Mutational analysis of a minibinder against PemK

The starting design was a 64-residue minibinder modelled against the bacterial growth inhibitor PemK, to which it presented two helices.

Target sequence: MRRGDIVTVVIQGDYGKPRPALVIQSDLFSDHPSITILPITSDRRDGAPLFRLDVEPDAENGLRLPCQIMVDKAQTVRGEKIGDRIGRLTDDQMVAVNQALALWVGLG

Starting design: MKKLTPKQKRQYLVILEFQIKNARAALRRIERSGDKSADARKRKAYLRRRIAEFKRERREVAAQ

Computed backbone of the complex, before any changes:
């Protein structure tokens, strides 16, 4: 499991259903018992481009529907909450993620 | 969210540029596929609307 992978995760408040999530934890910490992720939702909203990043399904990312990465909802979950790796984002897709994370956490 | 510092403005413009780039790539993939289904038409319409929104936001941020 590496930064940029899309995995399934059970997040509290999603009625216990596994949801796609983007791994944003540095690979330096890949052995850590917890994983920091951004939830991915198909319940898209317009007008929030700083903390809702559009991602279109493609062969590499494994998503079935157009989705948004929720930069404002970073969560750290225990590794046992992580299910399957379903794909990964391209480097071009990660550029926007990296900038949005920096802005969200005040590193801008 | 109100006023951005110059550094934050540059970061936001990078976000918007890559969001536009990635949406255009997705639109081109659908166009090249030749898929004429209703689902493909909806996805292309959505992508065009999102690109227009990102471009509008880019103009507004650049004018700050």
């Amino acid at each position: 499991m590496r930064r940029g992978d899309i995995v399934t995760v059970v997040i509290q408040g999603d009625y216990g259903k596994p949801r796609p999530a983007l791994v944003i934890q540095s690979d330096l910490f890949s052995d850590h018992p917890s994983i920091t992720i951004l939830p991915i939702t198909s319940d898209r909203r317009d007008g929030a481009p700083l903390f809702r990043l559009d991602v279109e399904p493609d062969a590499e990312n494994g998503l079935r529907l157009p989705c948004q990465i929720m930069v404002d909802k970073a969560q750290t979950v225990r590794g046992e909450k992580i299910g399957d790796r379903i794909g990964r984002l391209t480097d071009d897709q990660m550029v926007a993620v990296n900038q949005a994370l920096a802005l969200w956490v005040g590193l801008g | 969210m109100k006023k951005l510092t110059p550094k934050q403005k540059r970061q936001y413009l990078v976000i918007l540029e890559f969001q536009i780039k990635n949406a255009r790539a997705a639109l081109r993939r659908i166009e090249r596929s030749g898929d004429k289904s209703a689902d493909a038409r909806k996805r292309k319409a959505y992508l065009r609307r999102r690109i227009a929104e990102f471009k509008r936001e880019r103009r507004e941020v650049a004018a700050q």

Binder helix 1 lay along the target's C-terminal helix and tail, from D92 to G108, and also reached target P49, L50 and L53. Binder helix 2 faced a more polar surface formed by target R44, D46, D54 and E56. All structures and binding effects were predicted computationally, and none was measured. Each variant was built on and compared with the template, the best design up to that point. Mutations always refer to the binder.

1. T5→N changed a loop residue with no lasting target contact, and F18→I a helix 1 residue touching target D92 and V95. The pair was predicted to make a better binder and became the template. I18 also reached target A96, and binder Q11 gained a hydrogen bond to target Q99. The compact isoleucine may have suited this helical surface, although its effect was not isolated.

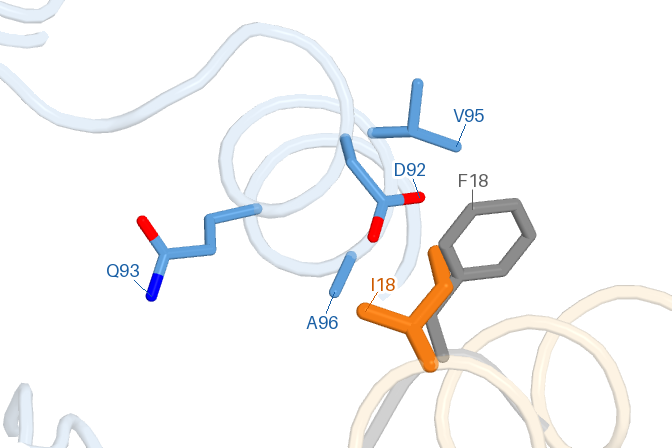
F18→I beside target D92, Q93, V95 and A96, with the old side chain gray, the new one orange and target residues blue. Throughout, dashed lines are the polar contacts of just the one model drawn; the text goes by what most predictions agree on, which may be fewer bonds.

2. I18→L altered that same contact, while R50→K changed a helix 2 residue salt-bridged to target D46 and D54. Predicted binding deteriorated sharply. Both replacements kept their partners, so the contacts did not explain the loss.

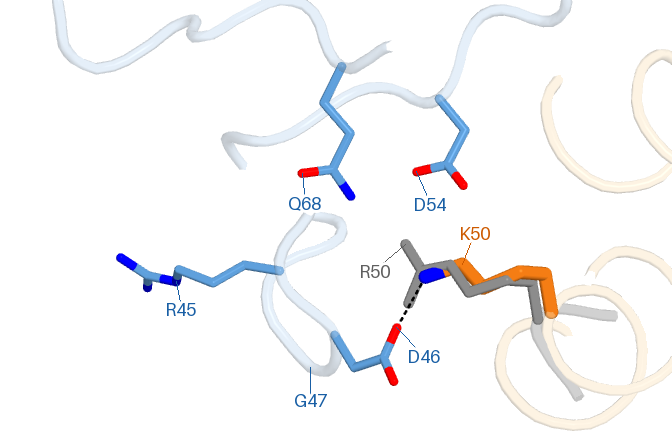
R50→K with target D46, G47 and D54.

3. Q8→N, Q19→M and R49→L replaced residues that respectively touched target L103, touched target L53 and D54, and formed a salt bridge with target D46. Together they strongly disfavored binding in the model. N8 and L49 lost contact, M19 kept only L53, and binder Q11 and V14 left target Q99. Losses on both helices probably added up.

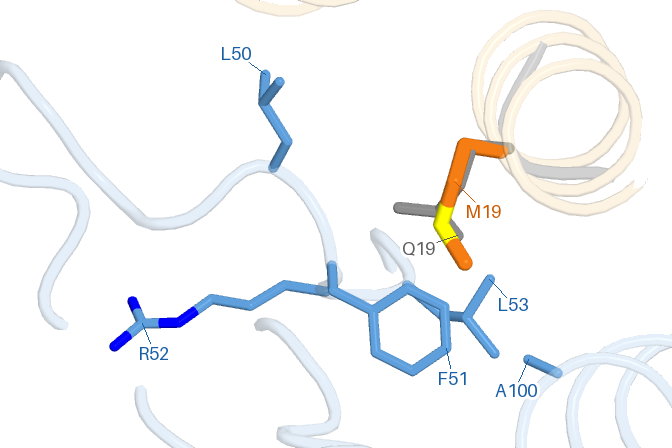
Q19→M near target R52 and L53, with the old binder laid onto the new pose.

4. K7→T, Q11→V and I15→F changed helix 1, where K7 touched target G108, Q11 met target Q99, L103 and G108, and I15 rested against target Q99 and A100. The variant was predicted to be a far poorer binder. V11 could not hydrogen-bond to Q99. F15 reached further, to target L50, F51, L53 and A96, but binder Y12 left target P49 and L50, suggesting that the ring displaced existing contacts.

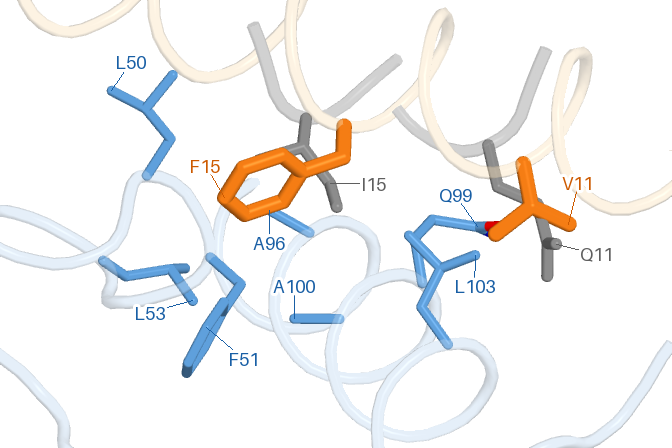
I15→F and Q11→V with target L50, L53, Q99, A100 and L103.

5. K7→L and I15→V changed the contacts with target G108 and with target Q99 and A100, while A38→K lay outside the interface. Computed binding declined. L7 and V15 kept their partners, V15 added target A96, and K38 made no steady contact. The hydrogen bond from binder Q11 to target Q99 disappeared, which may have contributed.

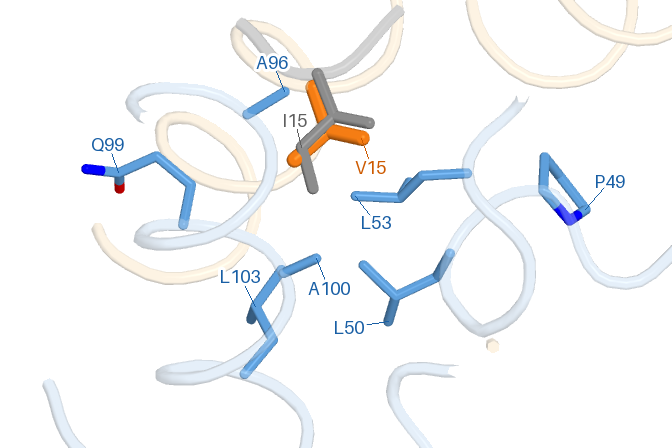
I15→V with target A96, Q99 and A100.

6. Q19→G removed a side chain touching target L53 and D54, and N22→L replaced one grazing target D92 and Q93. E53→M replaced an acid that hydrogen-bonded to the target G47 backbone but lay near the like-charged target D46. The combination was predicted to disfavor binding strongly. L22 reached target L53 and A96 and M53 met target A48, but the pose shifted and binder K7 and Q8 lost contact. Glycine, which leaves a gap and weakens helices, was a plausible cause.

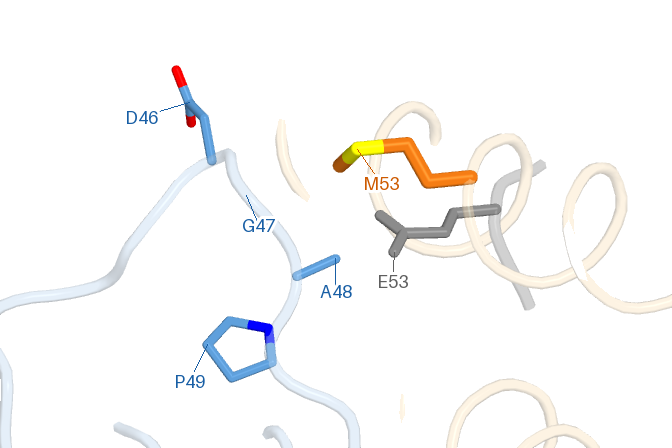
E53→M with target D46, G47, A48 and P49.

7. Y12→M changed a residue lying against target P49 and L50, while L16→F and K21→L changed marginal contacts with target P49 and D92, respectively. The model gave a roughly equivalent binder, and the template was retained. M12 touched target L50 and L103, F16 covered P49 and L50, and L21 had no steady partner. F16 may have compensated for the lost tyrosine ring.

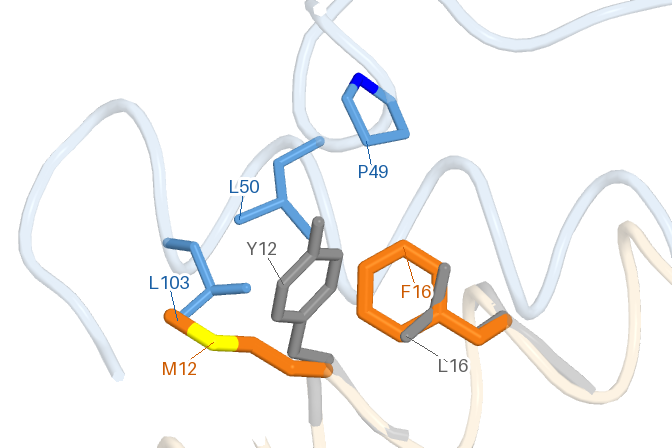
Y12→M and L16→F with target P49, L50 and L103.

8. Q8→W, V14→Q and A26→K replaced helix 1 residues touching target L103, Q99 and E56, respectively. Predicted binding fell steeply. The variant could not be placed reliably on the target, so its contacts offered no explanation. All three side chains had grown, making crowding one possibility.

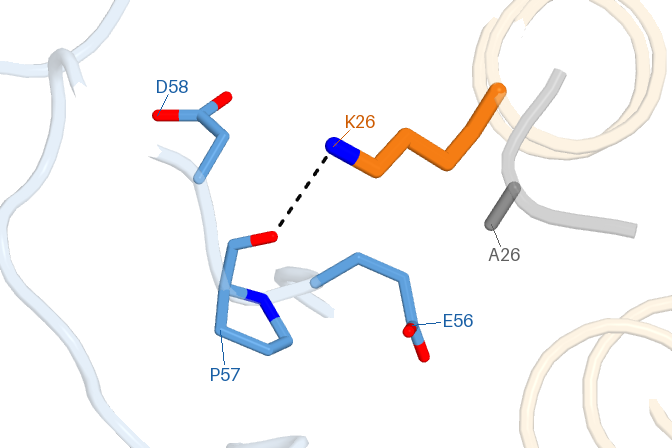
A26→K with target E56, P57 and D58.

9. I15→F altered the contact with target Q99 and A100, Y46→D the contact with target R44, and R50→H the salt bridges to target D46 and D54. These mutations heavily disfavored modelled binding. D46 of the binder found no partner, and H50 traded both salt bridges for a hydrogen bond to target R44, probably a poor exchange. As in variant 4, F15 spread toward target L50 and L53 while binder Y12 lost target P49.

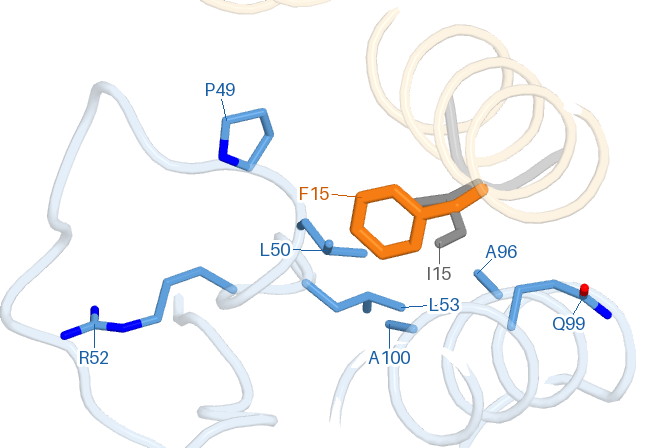
I15→F with target P49, L50, L53, A96 and A100.

10. R50→Y replaced the arginine bridging target D46 and D54, and F54→N the ring resting on target P49. A much poorer binder was predicted. Y50 touched target D54 without a salt bridge, and binder N54 and E57 both lacked contact with P49. Helix 2 had apparently lost both its charge pairing and its nonpolar support.

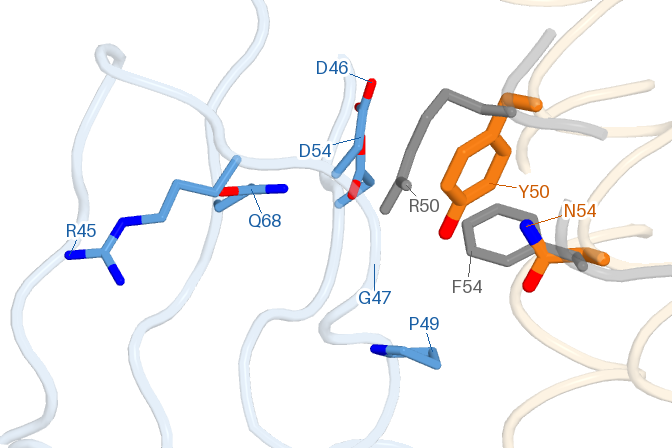
R50→Y and F54→N with target D46, P49 and D54.

11. Q19→Y, N22→K and R50→N changed residues that respectively touched target L53 and D54, brushed target D92 and Q93, and paired with target D46 and D54. Computed binding deteriorated greatly, and no trustworthy pose emerged. Asparagine cannot form salt bridges, but the responsible mutation could not be identified.

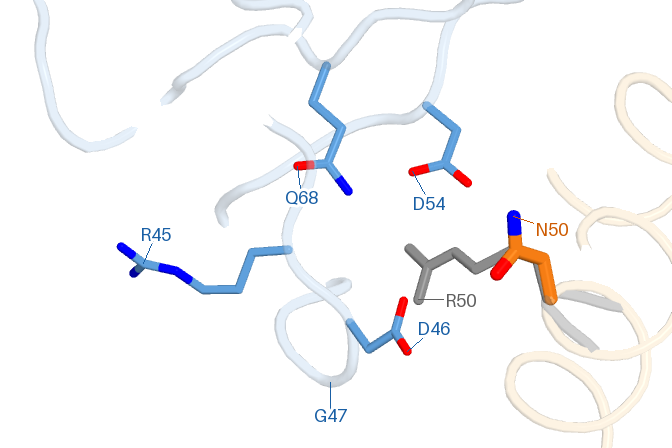
R50→N near target D46 and D54, with the variant laid onto the earlier design's pose.

12. Q11→R changed the residue that hydrogen-bonded to target Q99 and touched target L103 and G108. R43→N and E60→K changed helix 2 residues without steady contacts. The set favored predicted binding and became the template. R11 kept the old contacts, reached target A102 and hydrogen-bonded to the backbone of G108, the chain's last residue. N43 hydrogen-bonded to target R44 and E56 and touched target P66, while K60 remained free. Binder Y46 gained a hydrogen bond to target D54. The added polar contacts probably helped, though no single mutation could be credited.

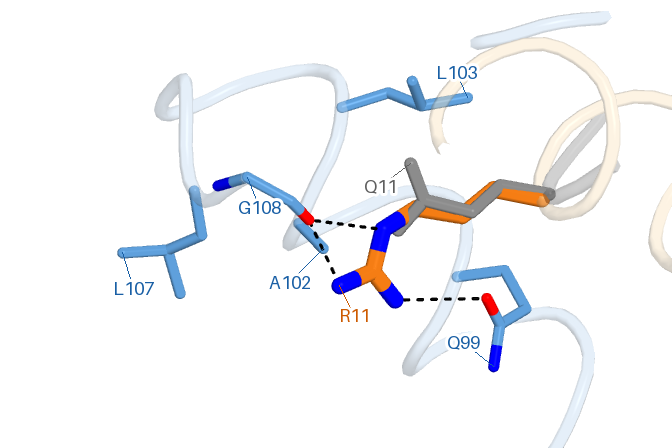
Q11→R with target Q99, A102, L103 and G108.

13. Y12→W enlarged the ring against target P49 and L50, and L47→R replaced a residue only just reaching target E56. The result was a poorer binder by prediction. W12 exchanged P49 for target L103. R47 formed a salt bridge with E56 but approached the positive target R44, and binder Y46 lost its hydrogen bond to target D54. Repulsion or the uncovered proline may have outweighed the new bridge.

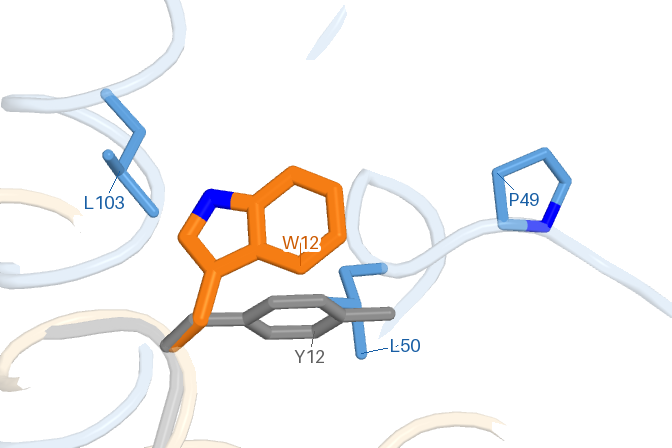
Y12→W with target P49, L50 and L103.

14. M1→I changed the loop residue touching target L50, R11→Y the residue hydrogen-bonded to target Q99 and G108, and I18→Y the contact with target D92, V95 and A96. Modelled binding deteriorated markedly. I1 lost contact, Y11 made neither hydrogen bond, and Y18 left D92 and V95 for target Q93. The rigid rings seemed to fit these sites less well.

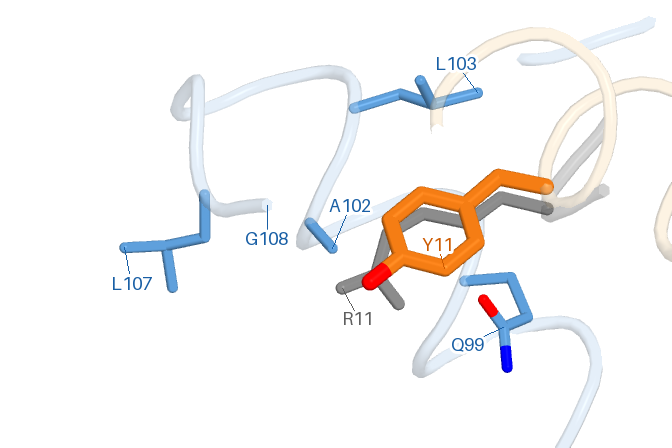
R11→Y with target Q99, A102, L103 and G108.

15. K7→L altered the contact with target G108, N43→Y the hydrogen bonds to target R44 and E56, and E53→M the acid beside target D46 and G47. The combination was predicted to be about binding-neutral and was not carried forward. L7 kept G108, Y43 kept the E56 hydrogen bond, and M53 lay against target G47 and P49. For M53, relief of charge repulsion may have offset the lost backbone hydrogen bond. This tolerance suggested that the other mutations drove the losses in variants 5 and 6.

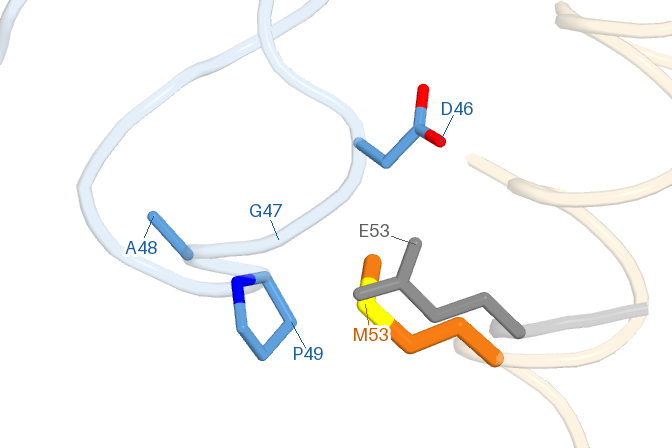
E53→M with target D46, G47 and P49.

16. M1→F, Y12→F and E57→R changed residues touching target L50, both P49 and L50, and P49, respectively. The variant was predicted to bind far more poorly, and its placement was too uncertain to yield contacts. The cause remained unresolved, although all three mutations bordered the same target loop.

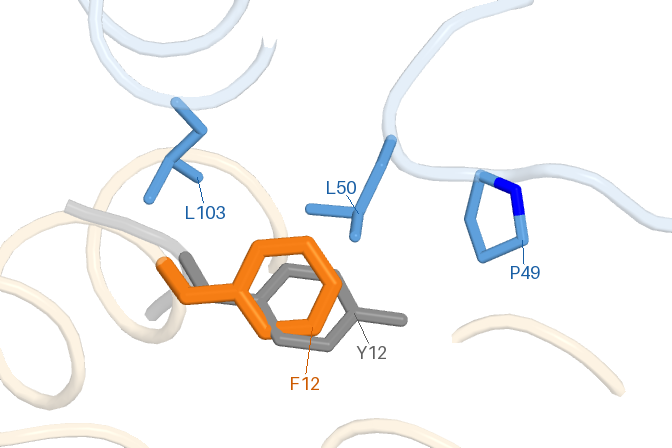
Y12→F near target P49 and L50, with the variant laid onto the earlier design's pose.

The best design was variant 12, carrying T5→N, Q11→R, F18→I, R43→N and E60→K. Its interface was modelled with confidence, and its predicted binding was far better than that of the starting design.

Final design: MKKLNPKQKRRYLVILEIQIKNARAALRRIERSGDKSADARKNKAYLRRRIAEFKRERRKVAAQ

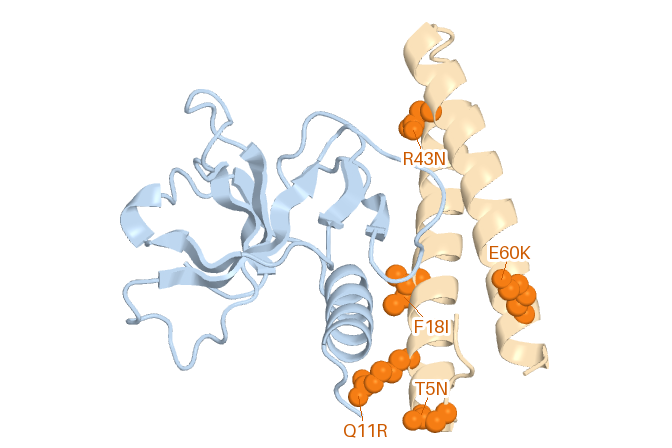
The final complex, with the target pale blue, the binder pale orange and side chains differing from the start as orange spheres.

Because mutations were tested in groups, the preferences at single positions remained inferences. On binder helix 1, the predictions favored a long hydrogen-bond donor, arginine, at 11 to reach target Q99 and G108, isoleucines at 15 and 18 against the target helix, and glutamine at 19 beside target L53 and D54. They also favored nonpolar cover for target P49 and L50, supplied by binder Y12 and F54. On helix 2, they favored hydrogen-bonding side chains at 43 and 46 facing target R44, D54 and E56, and arginines at 49 and 50 facing target D46 and D54. Every variant replacing binder R50, even with lysine, was predicted to bind far worse. The predictions also argued against aromatic rings at binder positions 11, 15 and 18, glycine at 19, and a positive charge at 47, close to target R44.